# Designing a minibinder for the UPF0235 protein D6731_14065

The target is the UPF0235 protein D6731_14065 from a Planctomycetota bacterium.

Target sequence: MSGRLELVPSDSGVLVRVAARPGAARSAIQGVLGGALKVAVAAPPEKGKANKELTRFLARRLGVRRAQVSLVSGEASRSKTIRIDGLCEAEVRARLADPG

Starting binder: SVEELARILLESLDEAERVLREEGLEETPEGRALRDFVREAREFVREGGFSDFVAVFRRRAYRADGELAWYQLKIYYRAKRLARAAERARAQ

Predicted starting complex, target first:
Amino acid sequence: MSGRLELVPSDSGVLVRVAARPGAARSAIQGVLGGALKVAVAAPPEKGKANKELTRFLARRLGVRRAQVSLVSGEASRSKTIRIDGLCEAEVRARLADPG
Amino acid sequence: SVEELARILLESLDEAERVLREEGLEETPEGRALRDFVREAREFVREGGFSDFVAVFRRRAYRADGELAWYQLKIYYRAKRLARAAERARAQ
């Protein structure tokens, strides 16, 4: 229950809230807190570098193209809203749960 | 059902108000925008003007930025689902 990721269906996919933690050695999903996906990001926080790495990482993890993952809000915030196009809620949940 | 979707939307409105109160954000520009968004959404839910709500709030939901944008986008998409369901129920 406390670890359940909140996903909101959108027109072409789903929205997810991401708590980004920049400056990590490797990008990795660290779990779920308060409905948000916790992600360690292997990039510094400055100049949009962490945002670019975050969307790249999620696209690779989800097996979708980079264009299918976009930052909707929170460019300067660690709490970000990400849109994932081309997958339904169940697909996103399953792919993000795989511990790879 | 329309009733279940309305309850889900109302829960999202309650959540947004709770977040504003608990975080002390009611008087920030972003917090006032979310508060106004919630107030108007409640009026539309009461009055049943779902198609008009979706049209009016699309632009505002996508203009939101910052930490509170999540709540506006969530409310918008849940309202859109409710509007669609209400339209289908009326057509049957």

All structures and binding outcomes here come from computational prediction, not from measurement.

## 1. Binder positions 74, 77 and 81

After Lys74Ile/Tyr77His/Arg81Gln, predicted affinity is far lower than for the parent, the best design so far, which here is the starting binder. All three sites lie on helix 4. The parent's Lys74 forms a salt bridge with target Glu6 and rests against Val8, Tyr77 covers target Ser10 and Leu15, and Arg81 grazes target Pro9. Isoleucine cannot supply that salt bridge, but the candidate finds no reliable placement, so its new contacts are unknown.

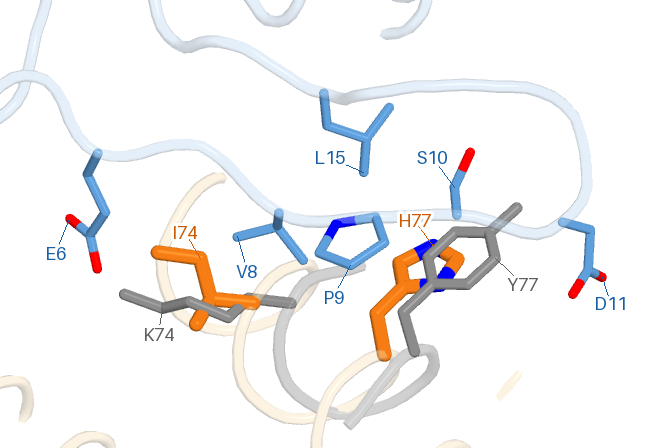
Tyr77His and Lys74Ile near target Glu6, Val8, Ser10 and Leu15, with old side chains gray, new ones orange and target residues blue. The close-ups each come from a single predicted structure, whose polar contacts are dashed; the discussion ignores those that don't recur across predictions.

## 2. Binder positions 69, 77 and 80

Predicted binding by Ala69Leu/Tyr77Lys/Lys80Glu trails the parent's by far, again without a dependable pose. The parent's Ala69 only brushes target Ser73, whereas Lys80 pairs with target Asp11. Reversing that charge could turn attraction into repulsion, although losing the Tyr77 ring may also contribute.

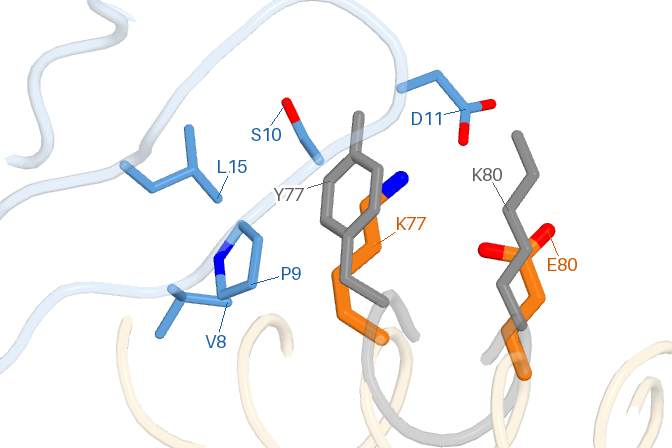
Tyr77Lys and Lys80Glu near target Ser10, Asp11 and Leu15.

## 3. Binder positions 69, 74 and 84

Ala69Leu/Lys74Val/Arg84Met is predicted to make the binder hold the target less well. Val74 still meets target Val8 but loses the packing and salt bridge with Glu6, a plausible cost of removing a long, charged side chain. Binder Asp65 also loses its hydrogen bond to the target's Gly74 backbone. Position 69 still just grazes target Ser73, and position 84 stays unengaged.

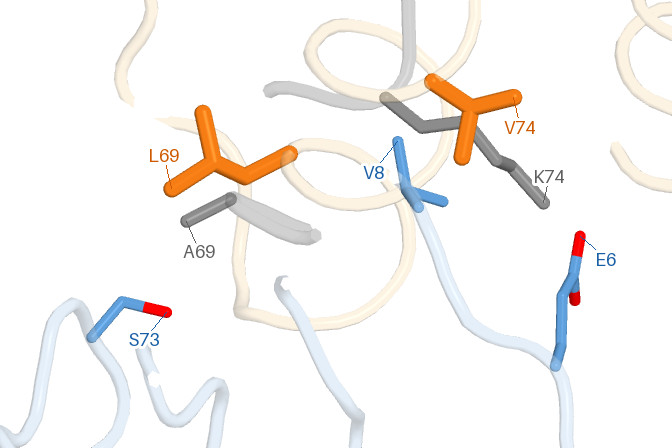
Lys74Val and Ala69Leu with target Glu6, Val8 and Ser73.

## 4. Binder positions 70 and 71

After Trp70Val/Tyr71Trp, computed affinity is much lower, and the docking is uncertain. The parent's Trp70 spreads across target Glu6, Val8, Leu15, Val16, Arg17 and Thr81, a largely β-strand surface that valine is probably too small to cover. The second edit removes the tyrosine that hydrogen-bonds to target Arg17.

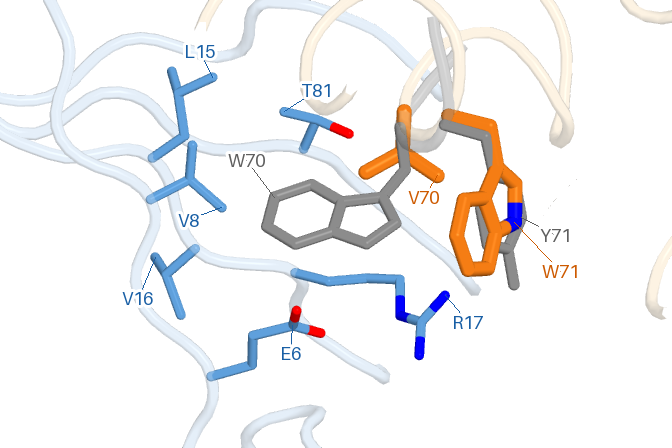
Trp70Val and Tyr71Trp, overlaid on the parent's pose, near target Val8, Leu15, Arg17 and Thr81.

## 5. Binder positions 64, 70 and 74

Modelled binding by Ala64Arg/Trp70Arg/Lys74Arg falls far behind the parent's, with no trustworthy placement. Loop residue Ala64 had only grazed target Ser73, and position 74 keeps its charge. The likeliest problem is Arg70, which would put a positive charge on a partly nonpolar patch beside target Arg17.

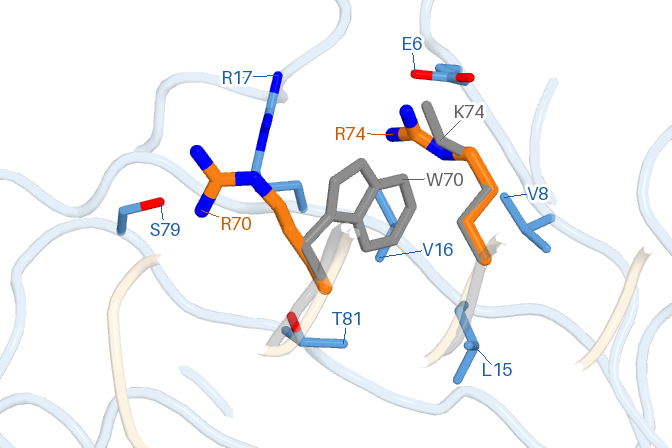
Trp70Arg and Lys74Arg, overlaid on the parent's pose, near target Glu6, Val8, Leu15 and Arg17.

## 6. Binder positions 66 and 70

Gly66Tyr/Trp70Asn is expected to weaken binding greatly, and no clear pose emerges. Small, polar asparagine is a poor substitute for the broad tryptophan ring. Tyrosine may also crowd the loop where Gly66 skims target Ser73 and Gly74.

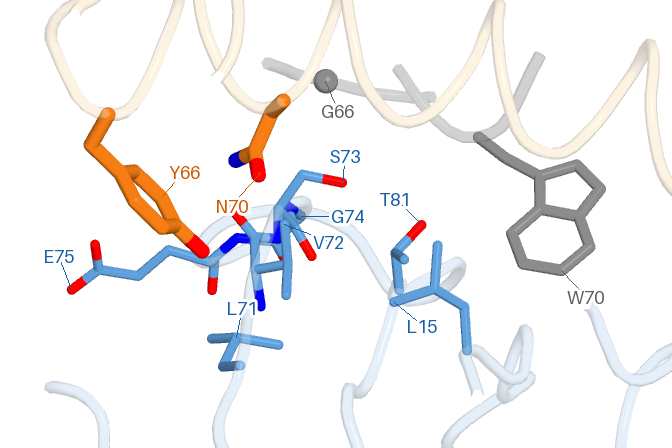
Trp70Asn and Gly66Tyr, overlaid on the parent's pose, near target Leu15, Ser73, Gly74 and Thr81.

## 7. Binder positions 29 and 77

After Pro29Glu/Tyr77Glu, predicted affinity is higher. Glu77 keeps the tyrosine's packing against target Ser10 and Leu15 and adds a hydrogen bond to Ser10, whose hydroxyl suits a carboxylate partner. Binder Leu73 now reaches target Thr81, and Arg84 pairs with target Asp11. Position 29, on helix 2, has no lasting contact either way, so Glu77 is the likelier cause. This candidate becomes the parent.

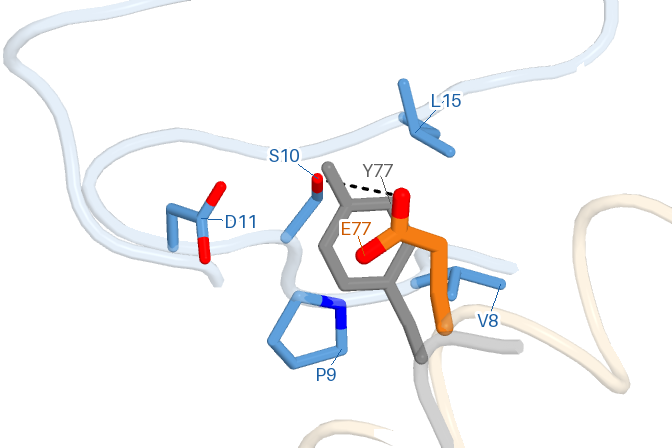
Tyr77Glu with target Ser10, Asp11 and Leu15.

## 8. Binder positions 13 and 52

Predicted binding by Leu13Ala/Asp52Glu resembles the parent's. These sites, on helices 1 and 3, do not engage the target before or after. Binder Glu77 gains contact with target Val8 to no evident benefit, and the parent stays.

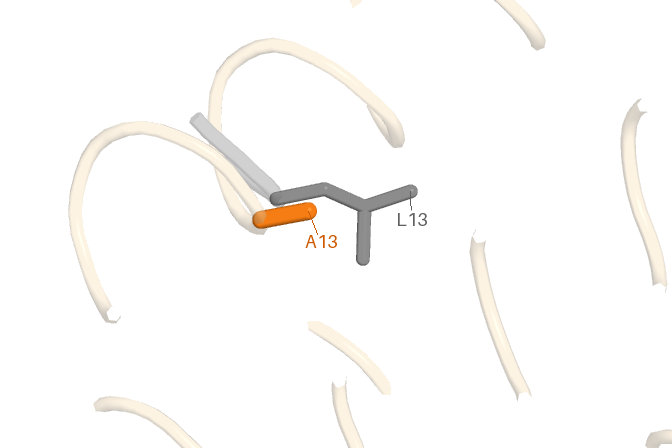
Leu13Ala, with no target residue close enough to be drawn.

## 9. Binder positions 70, 78 and 84

Trp70Met/Arg78Lys/Arg84Gln makes the binder far weaker in the prediction and leaves its position unresolved. Methionine is hydrophobic but lacks tryptophan's flat face, so greasiness alone may not suffice. The other edits alter the binder's salt-bridge partners for target Glu6 and Asp11, respectively, and could share the blame.

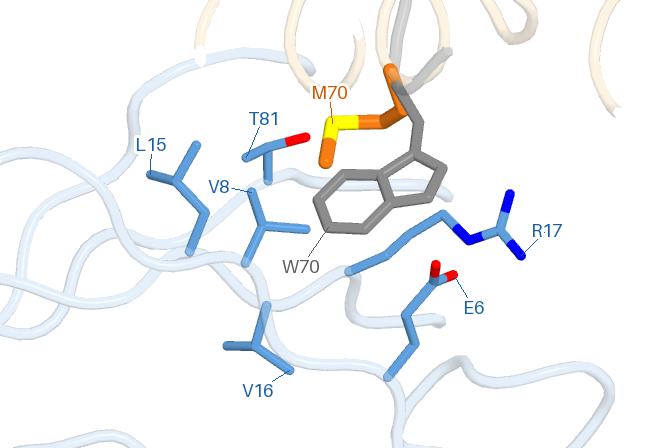
Trp70Met, overlaid on the parent's pose, near target Val8, Leu15, Arg17 and Thr81.

## 10. Binder positions 64, 73 and 84

After Ala64Val/Leu73Glu/Arg84Leu, computed affinity is about the same. Position 64 loses a backbone hydrogen bond to target Ser73, position 73 shifts from target Thr81 to Val72, and position 84 gives up target Asp11, which now lies near the like-charged Glu77 of the binder. Binder Tyr62, Arg78 and Arg81 also lose their links to target Val72, Glu6 and Pro9, respectively. The contacts do not explain why this costs so little. The parent is retained.

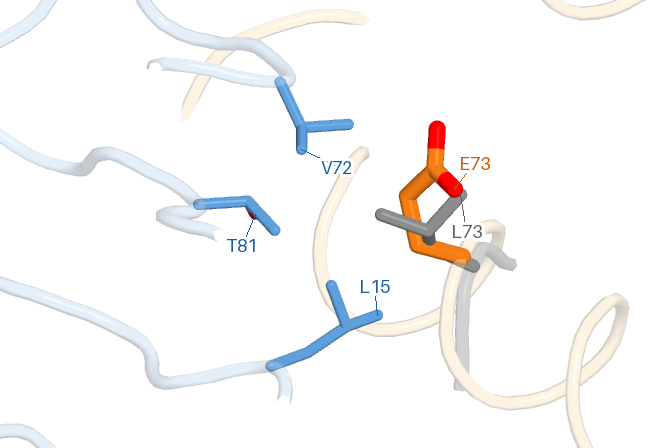
Leu73Glu with target Leu15, Val72 and Thr81.

## 11. Binder positions 64, 72 and 84

Predicted binding by Ala64Ser/Gln72Phe/Arg84Gln surpasses the parent's. Yet Ser64 only brushes target Ser73, in place of a backbone hydrogen bond, and Gln84 drops the salt bridge to target Asp11. Position 72, on helix 4, makes no lasting contact before or after. The gain is unexplained by contacts, though it suggests both lost bonds are dispensable. All three edits carry forward.

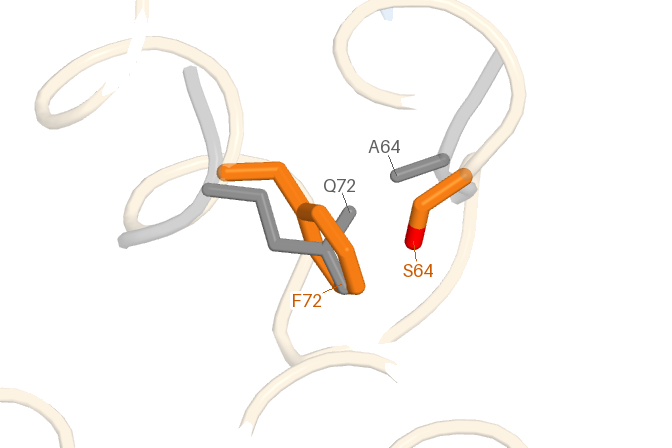
Ala64Ser and Gln72Phe, with no target residue close enough to be drawn.

## 12. Binder positions 71, 73 and 77

Tyr71Glu/Leu73Phe/Glu77Phe is predicted to make binding much worse. Glu71 turns the hydrogen bond with target Arg17 into a salt bridge, and Phe73 moves from target Thr81 to Val72. Phe77 still covers target Ser10 and Leu15, but loses Val8 and cannot hydrogen-bond to Ser10. Binder Asp65 also releases the target's Gly74 backbone. New hydrogen bonds from binder Ser64 to target Ser73 and from Trp70 to target Glu6 evidently do not compensate, nor does relief of like-charge pairings near target Glu6 and Asp11.

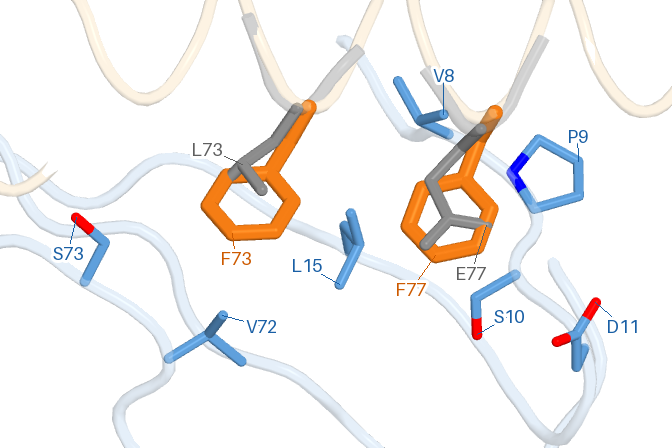
Glu77Phe and Leu73Phe with target Ser10, Leu15 and Val72.

## 13. Binder positions 50, 73 and 77

After Phe50Tyr/Leu73Ile/Glu77Tyr, modelled affinity is lower. Position 50, on helix 3, stays off the interface, and Ile73 meets target Thr81 as leucine did. The restored Tyr77 lies against target Ser10 and Leu15 but lacks the Ser10 hydrogen bond and the Val8 contact, which supports the inference that glutamate fits better.

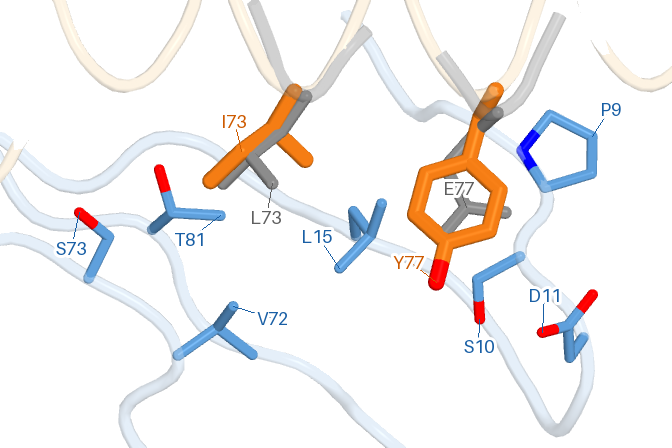
Glu77Tyr and Leu73Ile with target Ser10, Leu15 and Thr81.

## 14. Binder positions 62, 67 and 78

Computed binding by Tyr62Met/Glu67Tyr/Arg78Leu lags far behind the parent's. Met62, on helix 3, loses target Val72. In the loop, Tyr67 trades a salt bridge with the target's Arg78 for contact with Ser79. The binder's own position 78 no longer pairs with target Glu6, and Lys74 stops packing against that residue. Losing both charge pairs together may account for much of the drop.

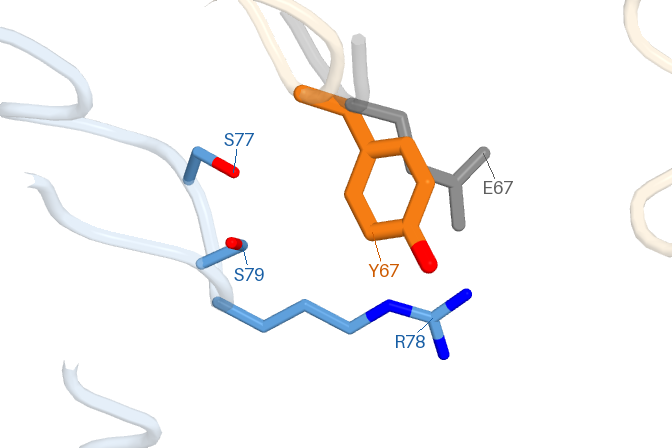
Glu67Tyr with target Ser77, Arg78 and Ser79.

## 15. Binder positions 40, 52 and 56

Glu40Gln/Asp52Glu/Val56Ile makes the binder stronger in the prediction. None of these sites on helices 2 and 3 holds the target before or after, so contacts offer no explanation. An effect on the binder's own fold or charge is possible. This candidate is the new parent.

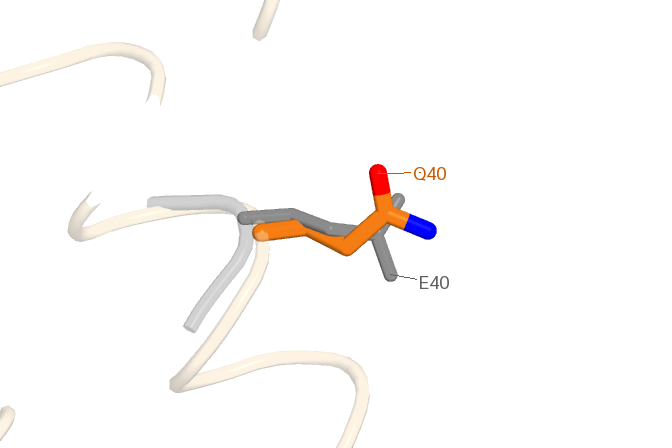
Glu40Gln, with no target residue close enough to be drawn.

## 16. Binder positions 65, 78 and 84

After Asp65Asn/Arg78Gln/Gln84Met, predicted affinity is lower. Asn65 preserves the hydrogen bond to the target's Gly74 backbone but no longer rests on Ser73. Shorter, neutral Gln78 loses both target Glu6 and Val8, perhaps the main cost. Met84 gives up a faint contact with target Asp11, while binder Glu77 gains target Val8 but approaches the like charge of Asp11.

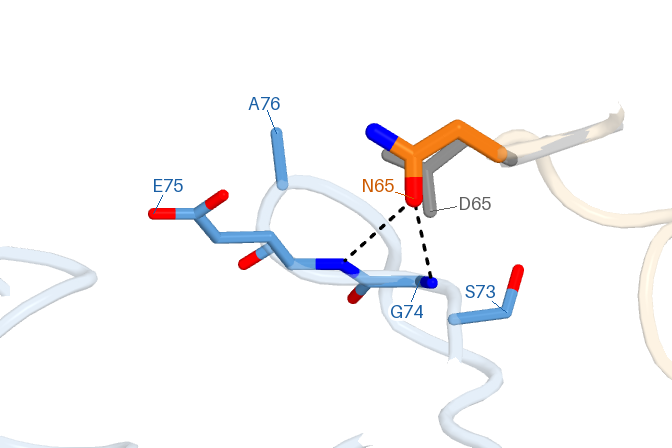
Asp65Asn with target Ser73 and Gly74.

## 17. Binder positions 71 and 77

Predicted binding by Tyr71Phe/Glu77Gln falls far short of the parent's. Lacking the hydroxyl, Phe71 only grazes target Arg17. Gln77 lies against target Val8 and Ser10 but makes no hydrogen bond to the serine. Both edits nearly preserve shape while removing a hydrogen bond, which suggests that at least one of these bonds matters greatly.

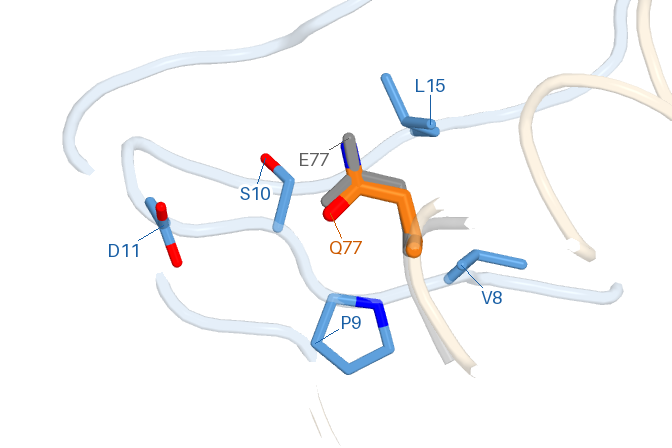
Glu77Gln with target Val8, Ser10 and Leu15.

## 18. Binder positions 49 and 81

Gly49Arg/Arg81Asn is expected to improve binding. Where Arg81 simply leaned on target Pro9, Asn81 hydrogen-bonds to its backbone, presumably through the carbonyl oxygen. Loop position 49 remains unengaged, so the new bond is a plausible, though not isolated, cause. Both edits are kept.

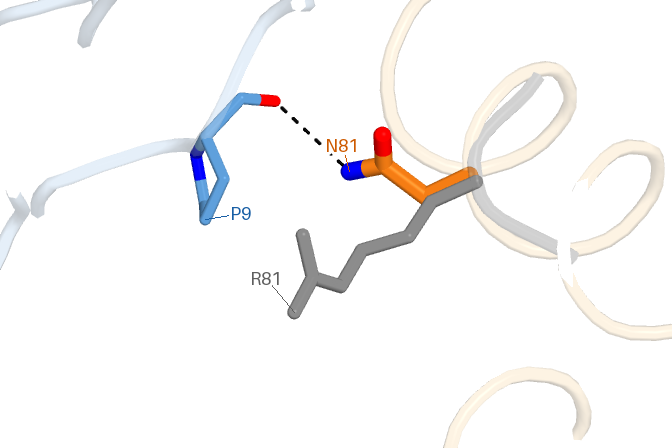
Arg81Asn with target Pro9.

## What the target wants from a binder

Candidate 18 is the best design overall, with a confidently modelled interface and predicted binding far stronger than at the start. It carries Pro29Glu/Glu40Gln/Gly49Arg/Asp52Glu/Val56Ile/Ala64Ser/Gln72Phe/Tyr77Glu/Arg81Asn/Arg84Gln.

Final binder: SVEELARILLESLDEAERVLREEGLEETEEGRALRDFVRQAREFVREGRFSEFVAIFRRRAYRSDGELAWYFLKIYERAKNLAQAAERARAQ

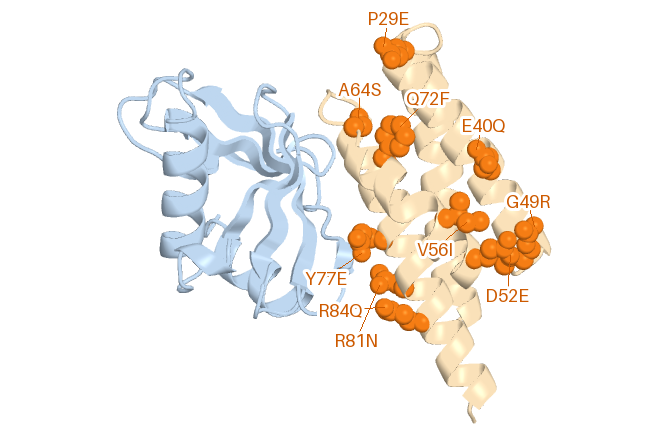
The final complex, with the target pale blue, the binder pale orange and side chains that differ from the start as orange spheres.

The predictions favor an interface carried by helix 4, with the broad ring of Trp70 lying across target Val8, Leu15 and their neighbors. Around it they favor positive side chains facing the target's acids: Lys74 and Arg78 at Glu6, and Lys80 at Asp11. They also favor well-placed hydrogen bonds, from binder Tyr71 to target Arg17, Glu77 to Ser10, Asn81 to the Pro9 backbone and loop residue Asp65 to the Gly74 backbone. Binder Tyr62 and Leu73 add packing against target Val72 and Thr81, though those contacts appear less essential, and positions 64 and 84 tolerate change.

Because edits came in groups, each preference is an inference. The predictions argue against replacing Trp70, Tyr71 or Lys74, removing the charge at position 78, making position 80 acidic, or exchanging Glu77 for an aromatic residue or glutamine.